The binder covers a patch of a SnoaL-like domain protein from an unclassified Amycolatopsis, where a helix lies between strand residues on one side and loops and a short helical turn on the other. The binder is a nanobody (VHH) of 114 residues. Every structure and every effect on binding described here is predicted by computation, and none is measured.

Target sequence: METVAEQFNARINAHDLTGLGRLMSDDHRFVDTGGNVVAGKRACLAAWSEFFVAFPEYRNVVDSVTTEGSRISITGHSICPGHPALEGPARWTAVISADELVAEWHVQQG

Starting nanobody: QVQLVETGGGLVQPGGSLRLSCTASGFTGKFLYMTWYRQAPGKQRELVAVILTKNDDTNYTDSVRGRFTISRDNTKNMVYLQMNSLKPEDTAVYYCNVEWSESWGQGTQVTVSS

Here is the predicted structure of the unmutated complex.
Amino acid sequence: METVAEQFNARINAHDLTGLGRLMSDDHRFVDTGGNVVAGKRACLAAWSEFFVAFPEYRNVVDSVTTEGSRISITGHSICPGHPALEGPARWTAVISADELVAEWHVQQG
Amino acid sequence: QVQLVETGGGLVQPGGSLRLSCTASGFTGKFLYMTWYRQAPGKQRELVAVILTKNDDTNYTDSVRGRFTISRDNTKNMVYLQMNSLKPEDTAVYYCNVEWSESWGQGTQVTVSS
């Protein structure tokens, strides 16, 4: 069975805004590699929508998954043909709420 | 609060060229990318071009590929859109934006007609 963090990443790879929304808590936060924070489910979905339009071939490849308490960490790398600035090793950390939703999705360079 | 100011629009004949400029201010972080959008009357705002700030890689919507070029000047926090071989369907208000910003400028009108 996939963790909820792996399910979230699968929705990113599918560019599935509805599926992402179902996995987000209402107070969901996105933290990018520069430390910029997008707060709120609605704002995060708008940001993902823009990103999917801009980079339709972007996807994340999972190498390993580690769970520690309410935090699930995924290591792997990103692929986006023609856009090497978006490619390379990465770590994604999901903070999981008590009702099994993603409260925070944090992206770090690996 | 991010502020965006677009300039450079105007009236041109089909086949003509325009260069749009955008100044972005009021931010403290680095942006992953900067964008140009456009909105024609009665239509939704659509992405035109994007530039990644790390290495200046670009992407374009299919209808403008080969005709439009996005570029930037990091020293002035400016992004540009060079528009060549303009067509009547390029008529729209053009907006710039930066990653994740929900603030929008007033835009700049581009009108292409004979």
């Amino acid at each position: 069975m996939e963790t909820v963090a792996e399910q979230f990443n699968a929705r990113i790879n599918a560019h599935d805004l509805t599926g992402l929304g179902r996995l987000m808590s209402d107070d969901h936060r996105f933290v990018d590699t520069g430390g910029n924070v997008v707060a709120g489910k609605r704002a995060c979905l708008a940001a993902w929508s823009e990103f999917f339009v801009a980079f339709p071939e972007y996807r994340n490849v999972v190498d390993s998954v580690t769970t520690e308490g309410s935090r699930i960490s995924i290591t792997g790398h990103s692929i986006c043909p023609g856009h090497p600035a978006l490619e390379g090793p990465a770590r994604w950390t999901a903070v999981i709420s008590a009702d099994e939703l993603v409260a925070e999705w944090h992206v770090q360079q690996g | 609060q991010v502020q965006l100011v677009e300039t450079g629009g105007g009236l041109v004949q089909p086949g003509g060229s325009l260069r749009l400029s955008c100044t972005a201010s009021g931010f403290t972080g680095k942006f992953l990318y900067m964008t140009w959008y456009r909105q024609a009357p009665g239509k939704q705002r659509e992405l035109v071009a994007v530039i990644l700030t790390k290495n200046d890689d670009t992407n374009y919507t299919d209808s403008v590929r080969g005709r439009f070029t996005i570029s930037r000047d990091n020293t002035k926090n400016m992004v540009y859109l060079q528009m060549n071989s303009l067509k009547p369907e390029d008529t729209a208000v053009y907006y710039c934006n930066v990653e994740w910003s929900e603030s929008w400028g007033q835009g700049t009108q581009v009108t292409v007609s004979s």

Numbering runs sequentially along each chain and follows no antibody scheme. At the start, the binder's Trp100 rests on target Phe30, Val38 and Ala47, and its Tyr37 hydrogen-bonds to target Glu50. Its CDR2 covers target Ala54, Phe55, His83, Ala85 and Leu86. Each design makes one or two swaps in the template, meaning the best nanobody so far.

W100N with E102D, both in CDR3, leaves predicted binding about the same. Asn100 still meets target Val38 and Ala47 but no longer reaches Phe30, and Asp102 loses a faint contact with target Ala43. A new hydrogen bond from binder Tyr33 to target Glu50 may help offset these losses. The swaps are not kept.

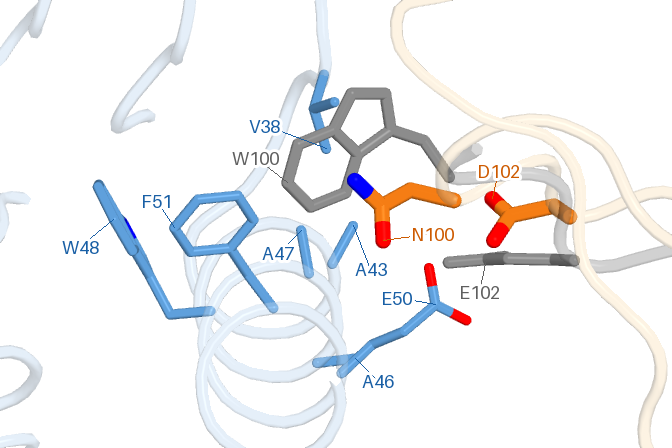
W100N and E102D near target Val38, Ala43 and Ala47, with old side chains gray, new ones orange and target residues blue. In every panel, a dashed line is a polar contact in that particular model; the text follows the consensus of the predictions, so the two can differ.

L52S in CDR2 with E99R in CDR3 is predicted to impair binding severely. Leu52 lies against target Phe55, Ala85 and Leu86, a nonpolar surface that serine would cover poorly. Arginine could in principle complement target Asp32, but the model finds no reliable placement for this design.

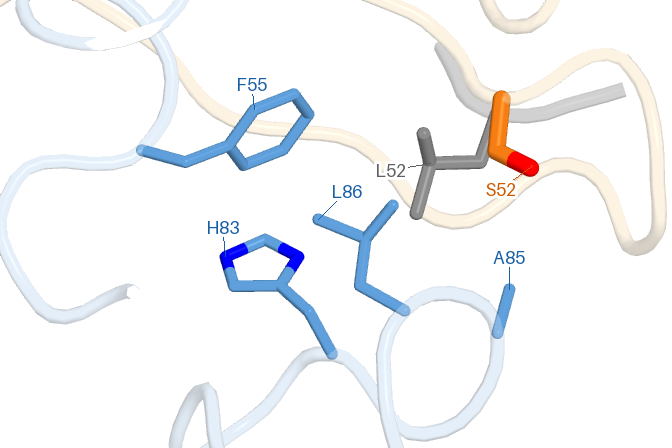
L52S beside target Phe55, Ala85 and Leu86.

With T58N in CDR2 and W100M in CDR3, the nanobody is far less likely to bind, by the model. Thr58 only grazes target His83, while Trp100 covers a hydrophobic patch. The new complex is uncertain, and since an earlier design tolerates losing the tryptophan, the old contacts do not explain the result.

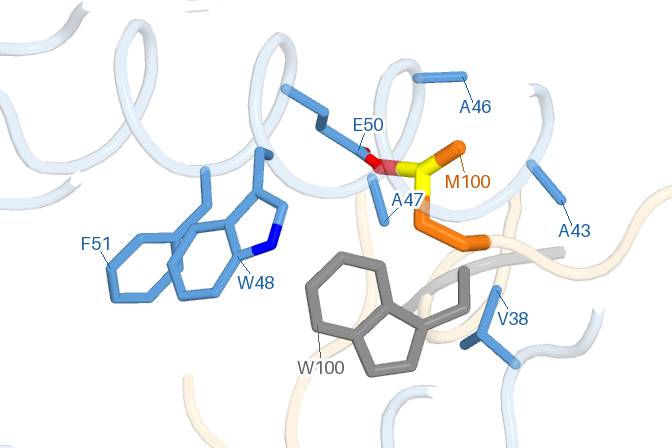
W100M near target Val38, Ala47 and Phe51.

The CDR2 swap N55H is predicted to impair binding. Asn55 sits at the edge of the interface, just reaching target Pro84 and Ala85. Histidine may fit that edge less well, though there is no dependable structure to show it.

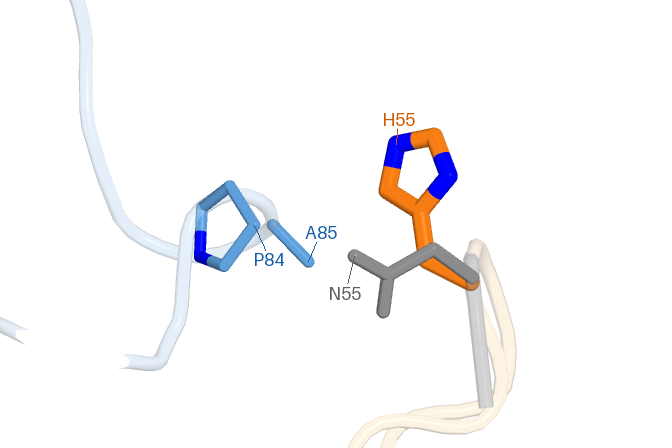
N55H next to target Pro84 and Ala85.

Pairing V50P and N59I in CDR2 makes binding far less likely, by the model. Val50 contacts target Phe55, and Asn59 hydrogen-bonds to the backbone of target Ala54. Isoleucine's side chain cannot make that bond, and proline may distort the binder's strand. Either could explain why no clear binding position emerges.

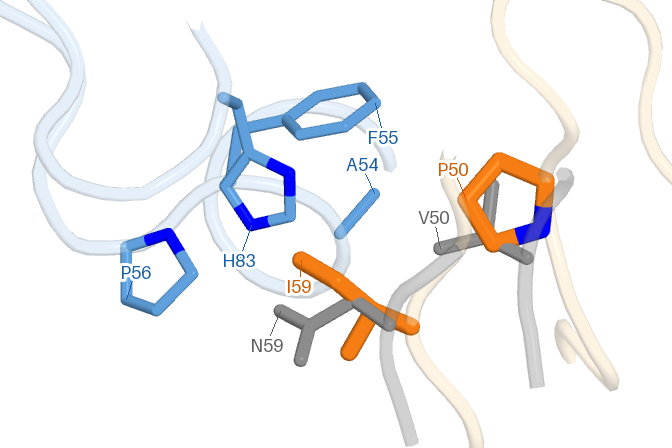
V50P and N59I with target Ala54, Phe55 and His83.

D57T, also in CDR2, is predicted to impair binding greatly. Asp57 only brushes target Gly82, His83 and Pro84, yet the threonine design cannot be placed with confidence. Such light contacts do not account for so large a loss.

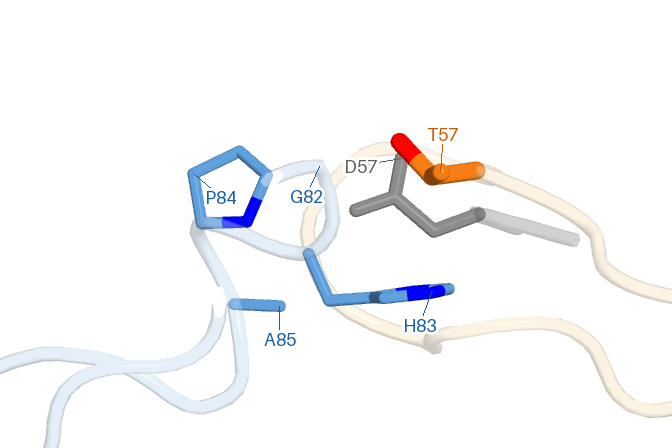
D57T beside target Gly82, His83 and Pro84.

A design carrying V50E and D57Y is less likely to bind, by the model, and its position on the target is unresolved. Glutamate would bring a charge to where valine meets target Phe55, and tyrosine adds bulk near target His83. Their effects cannot be separated.

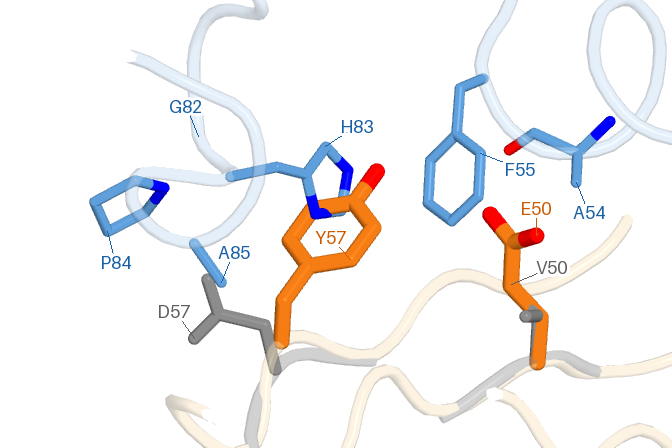
V50E and D57Y laid onto the template's pose, near target Phe55 and His83.

W100Y in CDR3 is predicted to improve binding greatly. Tyr100 keeps the contacts with target Phe30, Val38 and Ala47 and adds a hydrogen bond to target Asp32. Elsewhere, binder Tyr33 bonds to target Glu50, binder Val50 reaches target Ala54, and binder Leu52 leaves target Ala85. Those shifts also occur in the neutral Asn100 design, so the gain probably comes from tyrosine itself, which offers a ring to the nonpolar patch and a hydroxyl to the adjacent acid. This design becomes the template.

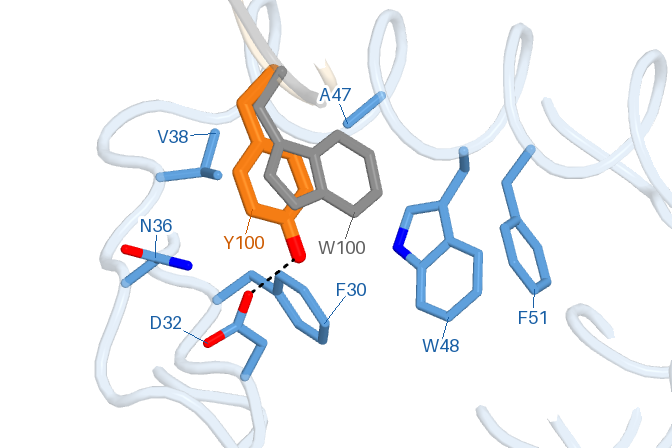
W100Y among target Phe30, Asp32, Val38 and Ala47.

Adding N55F and D57L in CDR2 leaves the nanobody far less likely to bind, by the model. In the new template, Asp57 hydrogen-bonds to target His83. That bond disappears and the nanobody docks differently, with both hydrophobic side chains on the patch around target Val38 that Tyr100 otherwise occupies.

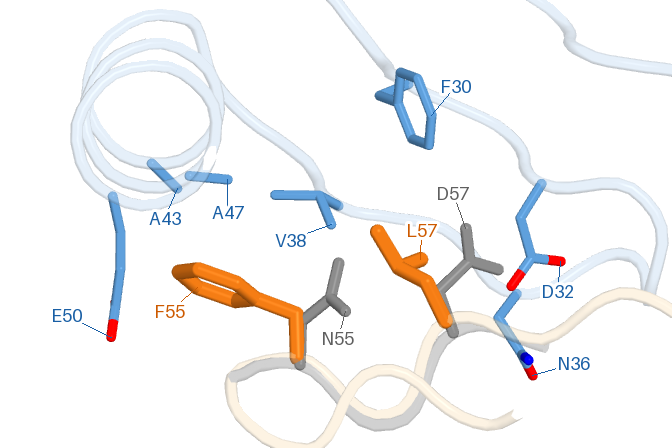
N55F and D57L near target Phe30, Val38 and Ala47, with the old binder laid onto the new pose.

G29D in CDR1 together with D57S in CDR2 is predicted to impair binding. Asp29 gives up glycine's slight contact with target Asn36, and Ser57 merely skims target His83. The missing hydrogen bond to that histidine is a plausible cause, though neither swap is tested alone.

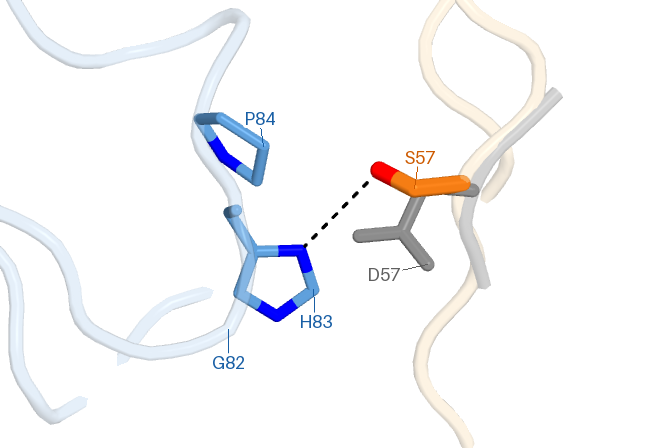
D57S near target Gly82, His83 and Pro84.

With N55D in CDR2 and E99A in CDR3, the nanobody is more likely to bind, by the model. Asp55 settles against target Ala85, which asparagine scarcely reaches. Ala99 makes little contact, but it removes a negative charge close to target Asp32. Closer packing, reduced repulsion or both may be responsible, and both swaps join W100Y in the template.

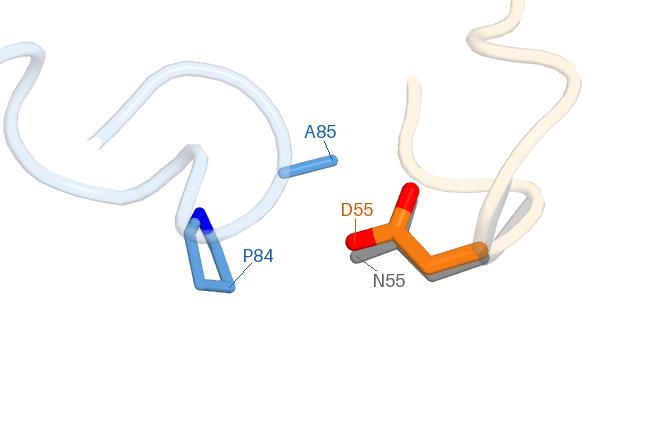
N55D next to target Pro84 and Ala85.

The CDR2 pair L52V and N59L is predicted to impair binding sharply. The shorter Val52 keeps target Phe55 but loses Leu86. Leu59 stays against target His83 but cannot hydrogen-bond to the target backbone at Ala54, so each swap removes an interaction.

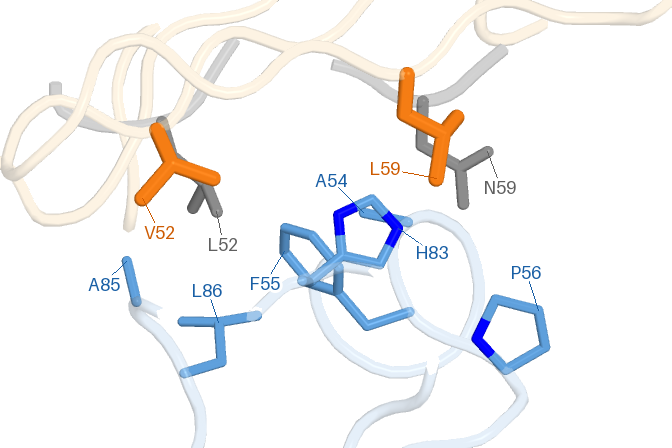
L52V and N59L with target Ala54, Phe55, His83 and Leu86.

N59K alone makes binding less likely, by the model. Lys59 preserves both the bond to target Ala54 and the contact with target His83. However, binder Leu47 loses target Val53 and binder Val50 loses target Ala54, suggesting that the longer side chain disturbs nearby packing.

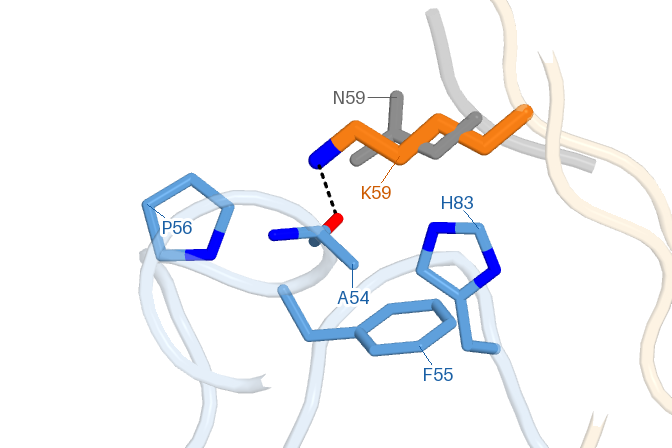
N59K beside target Ala54 and His83.

V50T, at the start of CDR2, is predicted to impair binding severely. Threonine still meets target Phe55 but loses target Ala54. Because it is close to valine in shape, the likely problem is a hydroxyl in a nonpolar contact.

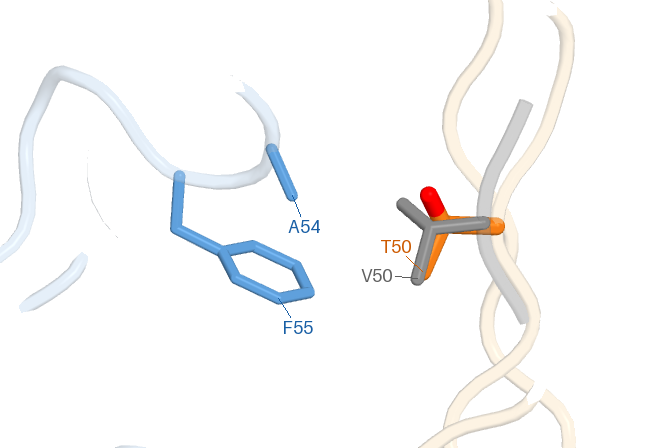
V50T against target Ala54 and Phe55.

The L52D design is far less likely to bind, by the model, and yields no trustworthy complex. Leu52 in the template lies on target Phe55 and Leu86. A carboxylate there would probably shed water without gaining a polar partner.

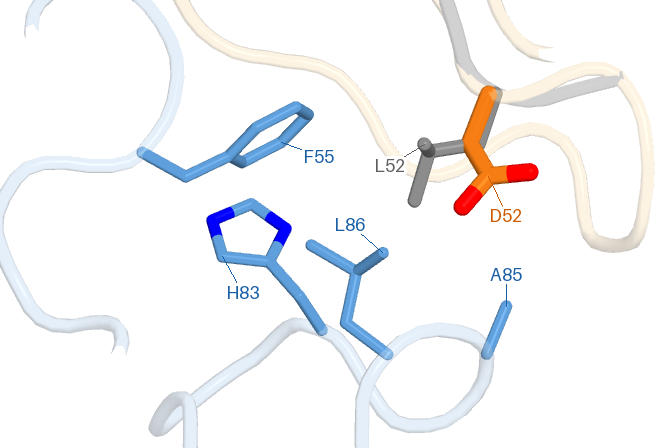
L52D laid onto the template's pose, near target Phe55 and Leu86.

Combining D55E with N59Y in CDR2 is predicted to impair binding greatly. Glu55 retains the contact with target Ala85, whereas Tyr59 leans on target Ala54 without the backbone hydrogen bond and leaves target His83. The contacts point toward position 59, although a cost from Glu55 is not excluded.

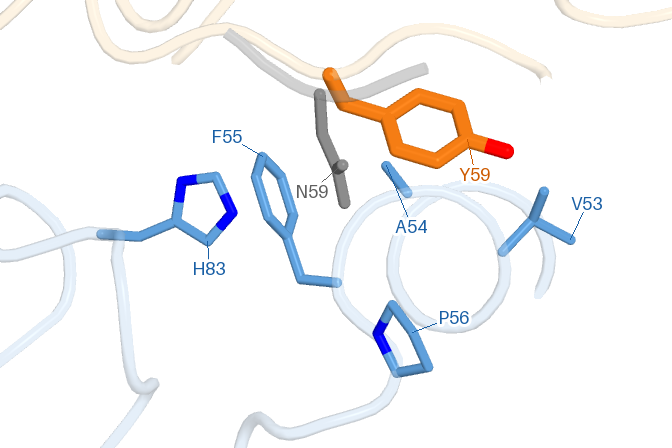
N59Y near target Ala54, Phe55 and His83.

L52F with N59H gives a nanobody far less likely to bind, by the model. Rings replace both the leucine on target Phe55 and Leu86 and the asparagine bonded to target Ala54. Crowding is possible, but the modelled complex is too uncertain to confirm it.

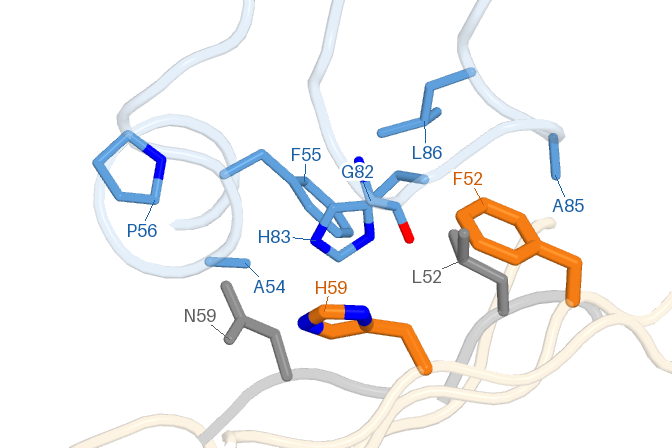
L52F and N59H with target Ala54, Phe55, His83 and Leu86.

In CDR1, Y33H is predicted to impair binding severely. Tyr33 lies against target Glu50 and hydrogen-bonds to it, while the shorter histidine hardly reaches it. Framework Leu47 also loses target Val53 and Ala54, which suggests loosening along the helix.

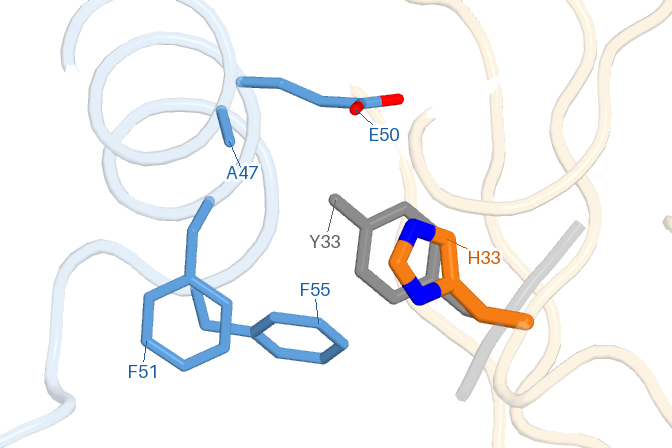
Y33H near target Glu50, Phe51 and Phe55.

The best design overall carries N55D, E99A and W100Y. Its interface is modelled with confidence, and it is predicted to be far more likely to bind than the starting nanobody.

Final sequence: QVQLVETGGGLVQPGGSLRLSCTASGFTGKFLYMTWYRQAPGKQRELVAVILTKDDDTNYTDSVRGRFTISRDNTKNMVYLQMNSLKPEDTAVYYCNVAYSESWGQGTQVTVSS

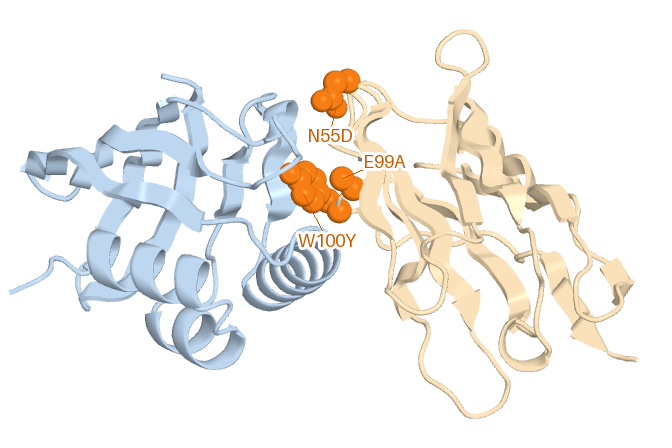
The whole final complex, with the target pale blue, the binder pale orange and the side chains changed by N55D, E99A and W100Y as orange spheres.

Against this target, the predictions favor nonpolar contacts bordered by well-placed hydrogen bonds. Binder position 100 does best with tyrosine, which covers target Phe30, Val38 and Ala47 while bonding to Asp32. Binder Tyr33 and Tyr37 both bond to target Glu50. The aliphatic Leu47, Val50 and Leu52 of the binder cover target Val53, Ala54, Phe55 and Leu86. Beside them, short polar side chains are preferred, with Asp57 bonding to target His83 and Asn59 to the backbone of target Ala54. Binder Asp55 and Ala99 are favored as a pair, one resting on target Ala85 and the other removing a charge near target Asp32.

The predictions argue against polar or charged side chains at binder positions 50 and 52, histidine at 33 or 55, and a hydrophobic pair at 55 and 57. Every design that replaces Leu52, Asp57 or Asn59 is predicted to bind less well, although many of them carry a second swap.